The target was the bacterial sulfur carrier protein ThiS.

Target sequence: MMELTVNGKKQQFENVSNIIDLLNALEIQRDQVAVMVNGDVIRRADHPTTQLHDGDAVEIITIVGGGA

Starting nanobody, numbered sequentially: QVKLEESGGGLVQAGGSLRLSCAASGRTSRITAMGWFRQTPGKERELVAAIIIVIDETHYADSVKGRFTISRDNAKSTVYLQMNSLKPEDTAVYYCAAQLLGHMDHYWGPGTQVTVSS

Modelled complex:
Amino acid sequence: MMELTVNGKKQQFENVSNIIDLLNALEIQRDQVAVMVNGDVIRRADHPTTQLHDGDAVEIITIVGGGA
Amino acid sequence: QVKLEESGGGLVQAGGSLRLSCAASGRTSRITAMGWFRQTPGKERELVAAIIIVIDETHYADSVKGRFTISRDNAKSTVYLQMNSLKPEDTAVYYCAAQLLGHMDHYWGPGTQVTVSS
Repeated sequence: MMELTVNGKKQQFENVSNIIDLLNALEIQRDQVAVMVNGDVIRRADHPTTQLHDGDAVEIITIVGGGA
Repeated sequence: QVKLEESGGGLVQAGGSLRLSCAASGRTSRITAMGWFRQTPGKERELVAAIIIVIDETHYADSVKGRFTISRDNAKSTVYLQMNSLKPEDTAVYYCAAQLLGHMDHYWGPGTQVTVSS
């Protein structure tokens, strides 16, 4: 069980270790977003290898969020 | 908090061009993405074009690729939509949208009407 702050909201996640796991848990398409972790922009190519840790602040910038 | 104001809409003949502007005011330093959506009566808003500012990446709907260009003024929190080779199918209300750091939801402008006559 991991706690992350995602776009300003604290949430609990099971089975999340990297950015791809987080995006899957949130049902977000990988190729339509940008991700920042603790203020650092993470290149899309690095998402599968970027580990997340308890207490991390994650910002997900979507192109289609709120539009549907 | 951010406020968005669109301008540049109007009536244009098919094949013509229009340039939309969206000026953001307020806490604009927190804006992470801006874009344009459009809506016709009875349908949901659809993405037209967006820029993810933090990675300087642009995205377009398939129906507008090669005809529309989104751009941003480096010195201001203003985005533009250059619409060329307009078709009657492009007729819609065009809405500016912005996403801010710490928010999942978009902020929306009031919209500007674009009407393309044949």

Every structure here was modeled, and the binding outcomes drawn from those models are predictions rather than measurements.

The first design, p.Leu101Asp + p.Gly102Asp, left predicted binding about the same. In the nanobody's CDR3, Leu101 had rested against the target's Glu59 and Gly102 had made a backbone hydrogen bond to it. The aspartates only grazed the target, and the nanobody shifted, trading some contacts for new ones with the target's Val41 and Val64. The starting sequence remained the current lead.

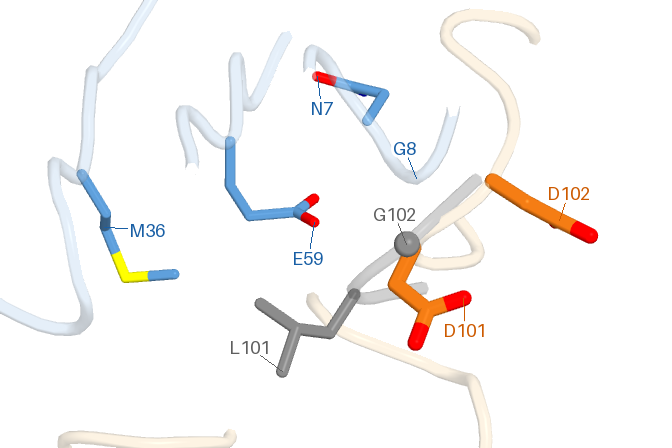
p.Leu101Asp + p.Gly102Asp, with old side chains in gray, new ones in orange and the target's Asn7, Gly8, Met36 and Glu59 in blue. In every panel, a dashed line is a polar contact in that particular model; only those that persist from model to model count as bonds in the text.

With p.Ile52Tyr + p.Met104His, the nanobody was a poorer predicted binder. Ile52 in CDR2 had lain against the target's Val33 and Ile61, and Met104 in CDR3 against its Asn7. The variant could not be placed reliably on ThiS, so the cause was unclear, though a tyrosine ring may have fitted badly among those aliphatic side chains.

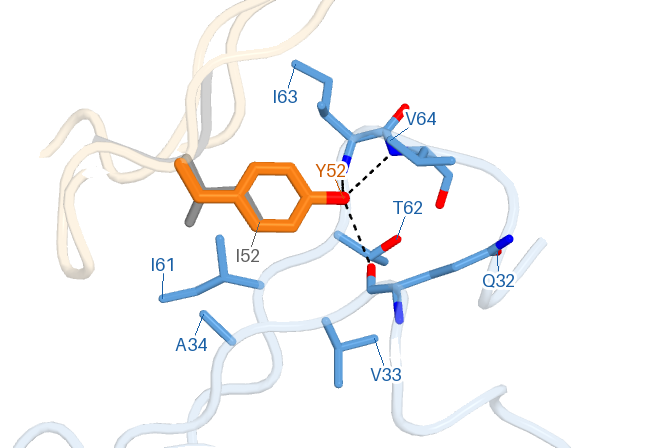
p.Ile52Tyr near target residues including Val33, Ile61 and Val64.

Next, p.Thr58Leu + p.His103Glu made no appreciable difference to predicted binding and was not kept. CDR2 position 58 had no consistent contact with either side chain. In CDR3, Glu103 only brushed the target's Asn7, where His103 had formed a backbone hydrogen bond, suggesting that this bond was dispensable.

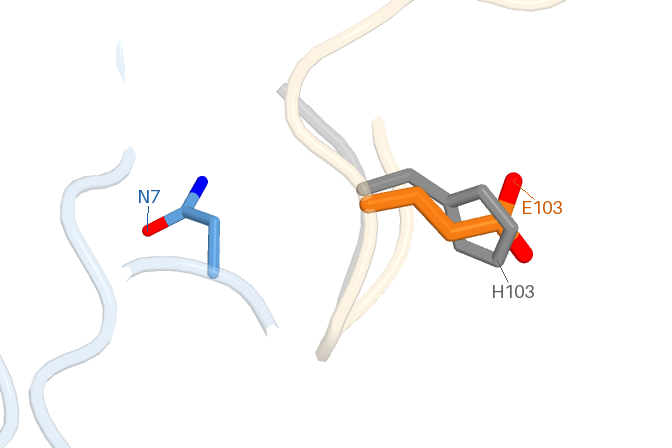
p.His103Glu beside the target's Asn7.

The CDR3 pair p.Gln99Arg + p.Gly102Leu was predicted to diminish binding. Gln99 had hydrogen-bonded to the target backbone at Ile60 and Thr62. Arginine kept only the Ile60 bond, while adding a salt bridge to the target's Glu59. Leu102 preserved the backbone bond to Glu59, but neighboring His103 lost its bond to the target's Asn7. The new charge pair apparently did not make up for the disruption.

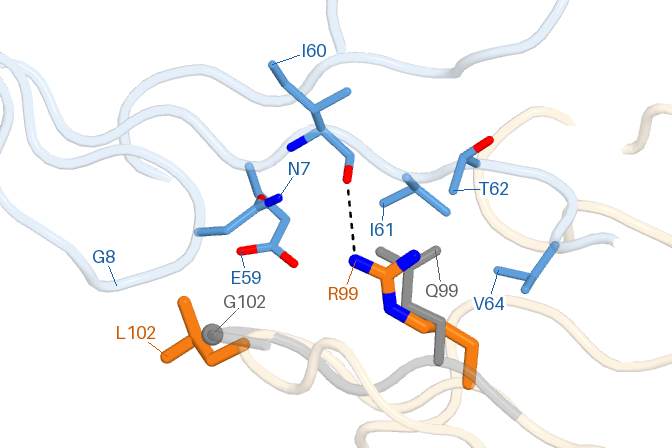
p.Gln99Arg + p.Gly102Leu with target residues including Asn7, Glu59, Ile60 and Thr62.

The design carrying p.His59Met + p.Gln99Pro was a poorer predicted binder. His59 in CDR2 had only skimmed the target's Asp31, whereas Gln99 had made hydrogen bonds that a proline side chain cannot. That loss was a plausible cause, but no dependable model of the complex emerged to check it.

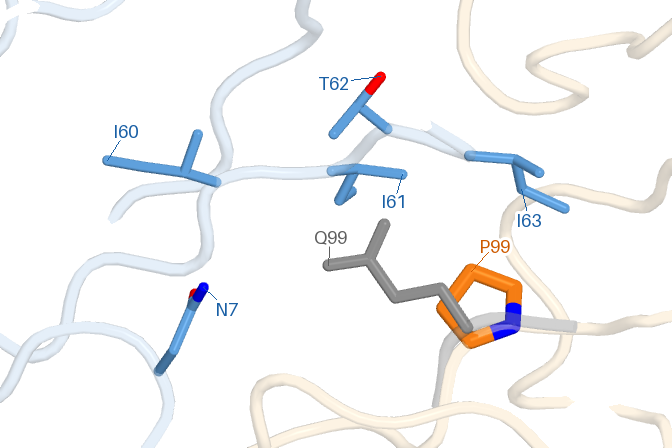
p.Gln99Pro near target residues including Ile60, Ile61 and Thr62.

Introducing p.Thr32Leu + p.Leu101Ile was predicted to boost binding, and this design became the current lead. In CDR1, Thr32 had touched the target's Ile61, and the longer, nonpolar leucine reached Met36 as well. Ile101 lay against the target's Glu59 as leucine had. In CDR2, Ala50 and Ile52 picked up the target's Val64, Ile55 moved from its Ala34 to Val41, and Glu57 gave up a salt bridge to its Arg44. The first design had rearranged similarly without benefit, so the added Met36 contact seemed the likelier explanation.

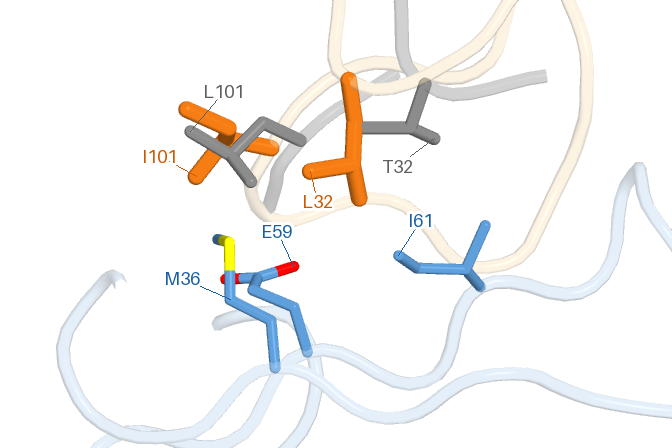
p.Thr32Leu + p.Leu101Ile against the target's Met36, Glu59 and Ile61.

Predicted binding held steady with p.Ile55Val + p.Leu100Thr, so the current lead stayed. Though a carbon smaller, the nanobody's Val55 still met the target's Val41, and CDR3 position 100 made no lasting contact before or after.

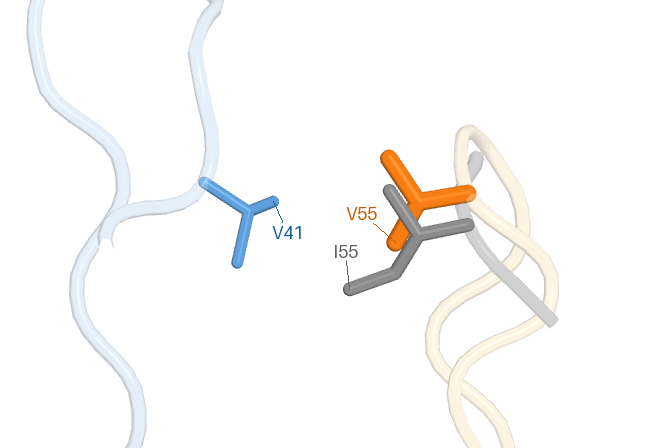
p.Ile55Val beside the target's Val41.

In the next design, p.Leu32Met + p.Ala50Leu produced a much poorer predicted binder. The nanobody's Met32 kept the target's Ile61 but lost Met36. Ala50 had fitted against the target's Ile63 and Val64, and leucine held only Ile63. The nanobody's Ile52 and His59 also lost Val64, and Gln99 lost a hydrogen bond to the target's Thr62, although framework Phe37 gained contacts. Extra bulk at position 50 may have displaced this stretch of ThiS.

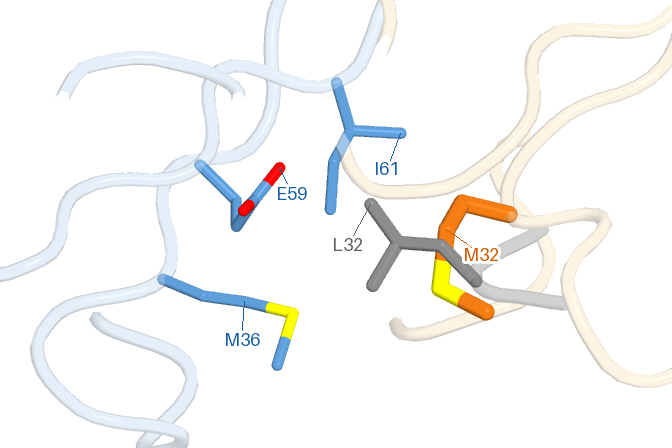
p.Leu32Met with the target's Met36, Glu59 and Ile61.

Combining p.His59Gln + p.Gly102Arg was predicted to diminish binding sharply. In the current lead, the nanobody's His59 leaned on the target's Val64, which glutamine hardly reached. Arg102 kept the backbone bond to the target's Glu59 and added a contact with Gly8. The Glu57 salt bridge to the target's Arg44 returned, but Leu32 lost the target's Met36, and Ala50 and Ile52 lost Val64. That hydrophobic packing seemed to matter more than the charge pair.

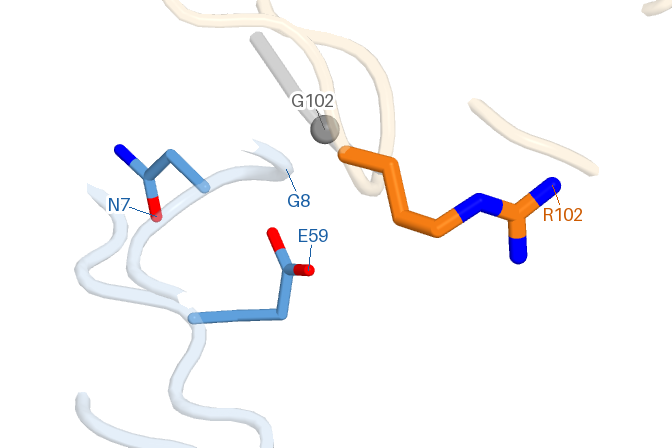
p.Gly102Arg near the target's Asn7, Gly8 and Glu59.

The aromatic substitutions p.Leu32Phe + p.Ile55Tyr gave a far poorer predicted binder. The nanobody's Leu32 had fitted against the target's Met36 and Ile61, and Ile55 against its Val41. Either ring may have been too bulky, but the modeled placement was too uncertain to tell.

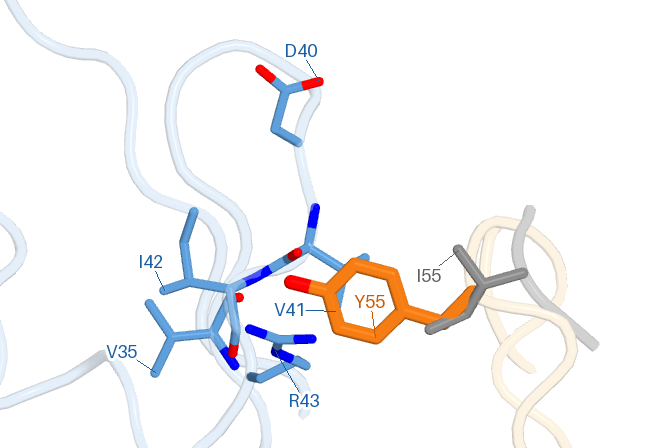
p.Ile55Tyr, overlaid on the earlier design's pose, near target residues including Asp40, Val41 and Ile42.

Then came p.Leu32Thr + p.Thr58Lys, which was predicted to diminish binding. Back at threonine, nanobody position 32 touched the target's Ile61 but not Met36, and CDR2 returned to its starting contacts, letting go of the target's Val41 and Val64. Since Lys58 made no stable contact and Ile101 was still present, this pointed to Leu32 as the main source of the earlier gain.

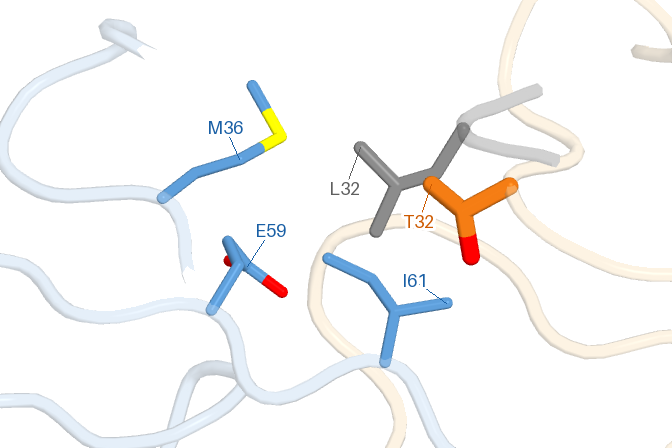
p.Leu32Thr with the target's Met36, Glu59 and Ile61.

In CDR1, p.Ala33Phe + p.Met34Trp was predicted to diminish binding greatly. Both original residues had lightly touched the target's Ile63, and Ala33 also Ile61. No trustworthy complex was obtained. The rings may have crowded the interface or disturbed the nanobody itself, since this methionine usually points into the domain's core.

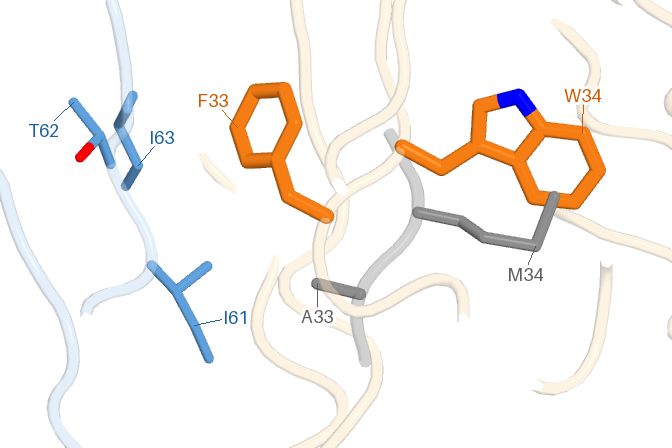
p.Ala33Phe + p.Met34Trp near the target's Ile61, Thr62 and Ile63.

The design with p.His103Glu + p.His106Pro was a better predicted binder and took over as the current lead. In CDR3, Glu103 gave up the backbone bond to the target's Asn7, and Pro106 kept histidine's packing against the target's Ile63 but not its hydrogen bond to Thr62. Met104 also lost the target's Ile60 and Thr62, while Leu32, Ala33 and framework Leu47 gained its Glu59, Ile63 and Gly65, respectively. Glu103 had appeared in an earlier neutral design, so proline, perhaps by stiffening the loop, was the likelier contributor, though it was never tested alone.

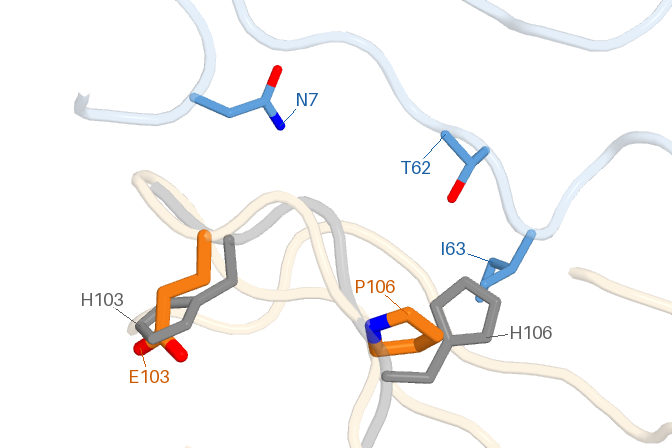
p.His103Glu + p.His106Pro with the target's Asn7, Thr62 and Ile63.

With p.Ile55Leu + p.Met104Trp, predicted binding was essentially unchanged, and the current lead was retained. The nanobody's Leu55 met the target's Val41 as isoleucine had. Where Met104 had touched the target's Asn7, tryptophan spread over Val6, Asn7, Ile28, Ile60 and Thr62. The contacts did not explain why this wider footprint brought no gain.

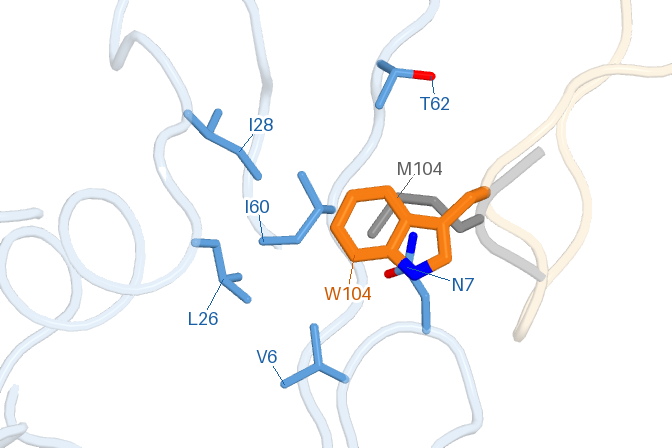
p.Met104Trp among target residues including Val6, Asn7, Ile28, Ile60 and Thr62.

Adding p.Ala97Val + p.Asp105Pro was predicted to boost binding, making this the current lead. In CDR3, Val97 only grazed the target's Ile63, like alanine before it, and position 105 stayed without a regular partner. Contacts therefore offered no explanation. A second proline next to Pro106, or a fuller side chain at the loop's base, may have steadied CDR3.

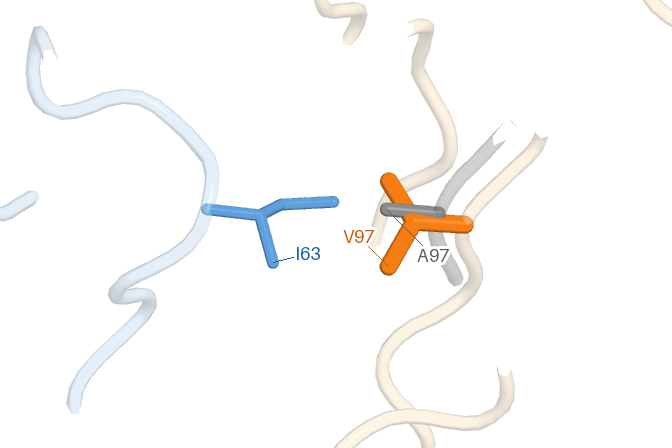
p.Ala97Val near the target's Ile63.

The combination p.Ile52Gln + p.Glu103Leu was a much poorer predicted binder and yielded no reliable placement on ThiS. The nanobody's Ile52 had sat against the target's Ile61 and Val64, whereas Glu103 scarcely touched its Asn7. A polar amide in that hydrophobic patch was the more obvious suspect, though the two substitutions were not separated.

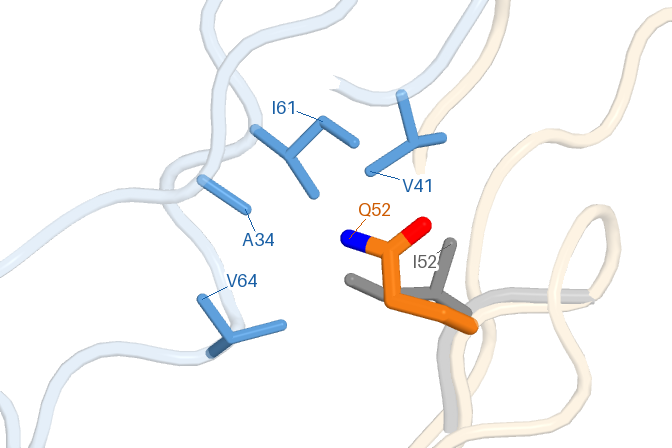
p.Ile52Gln, overlaid on the earlier design's pose, near the target's Ala34, Val41, Ile61 and Val64.

The best design overall carried p.Thr32Leu + p.Ala97Val + p.Leu101Ile + p.His103Glu + p.Asp105Pro + p.His106Pro. It was a far better predicted binder than the starting nanobody, with a confidently modeled interface.

Final sequence: QVKLEESGGGLVQAGGSLRLSCAASGRTSRILAMGWFRQTPGKERELVAAIIIVIDETHYADSVKGRFTISRDNAKSTVYLQMNSLKPEDTAVYYCVAQLIGEMPPYWGPGTQVTVSS

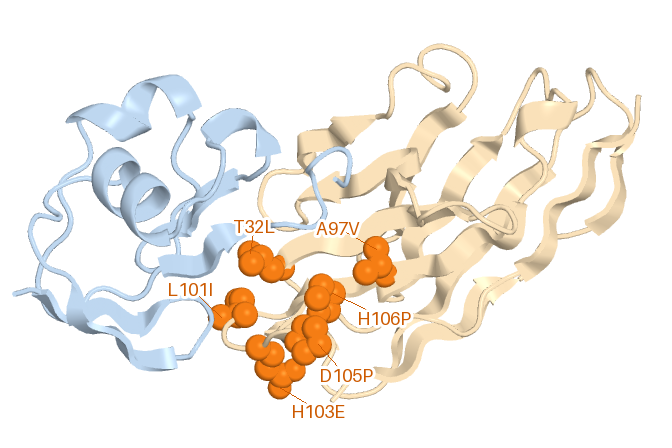
The final complex, with ThiS in pale blue, the nanobody in pale orange and side chains that differ from the start as orange spheres.

The predictions favored a binder that covered the target's Glu59 to Gly65 stretch, along with Met36 and Val41, mostly with modestly sized nonpolar side chains. On the nanobody, that meant leucine at 32 to span the target's Met36 and Ile61, isoleucine at 52 for Ile61 and Val64, alanines at 33 and 50, and histidine at 59 against Val64. Isoleucine, valine or leucine all served at 55, facing the target's Val41. In CDR3, the predictions favored Gln99 for hydrogen bonds to the target backbone at Ile60, Thr62 and Ile63, Gly102 for a backbone bond to Glu59, and a loop carrying Val97, Pro105 and Pro106.

Designs fared worse when they put aromatic rings at nanobody positions 32 to 34, 52 or 55, enlarged Ala50, made position 52 polar or replaced Gln99, although each of these came paired with another substitution. Salt bridges and extra contact area did not by themselves signal better predicted binding.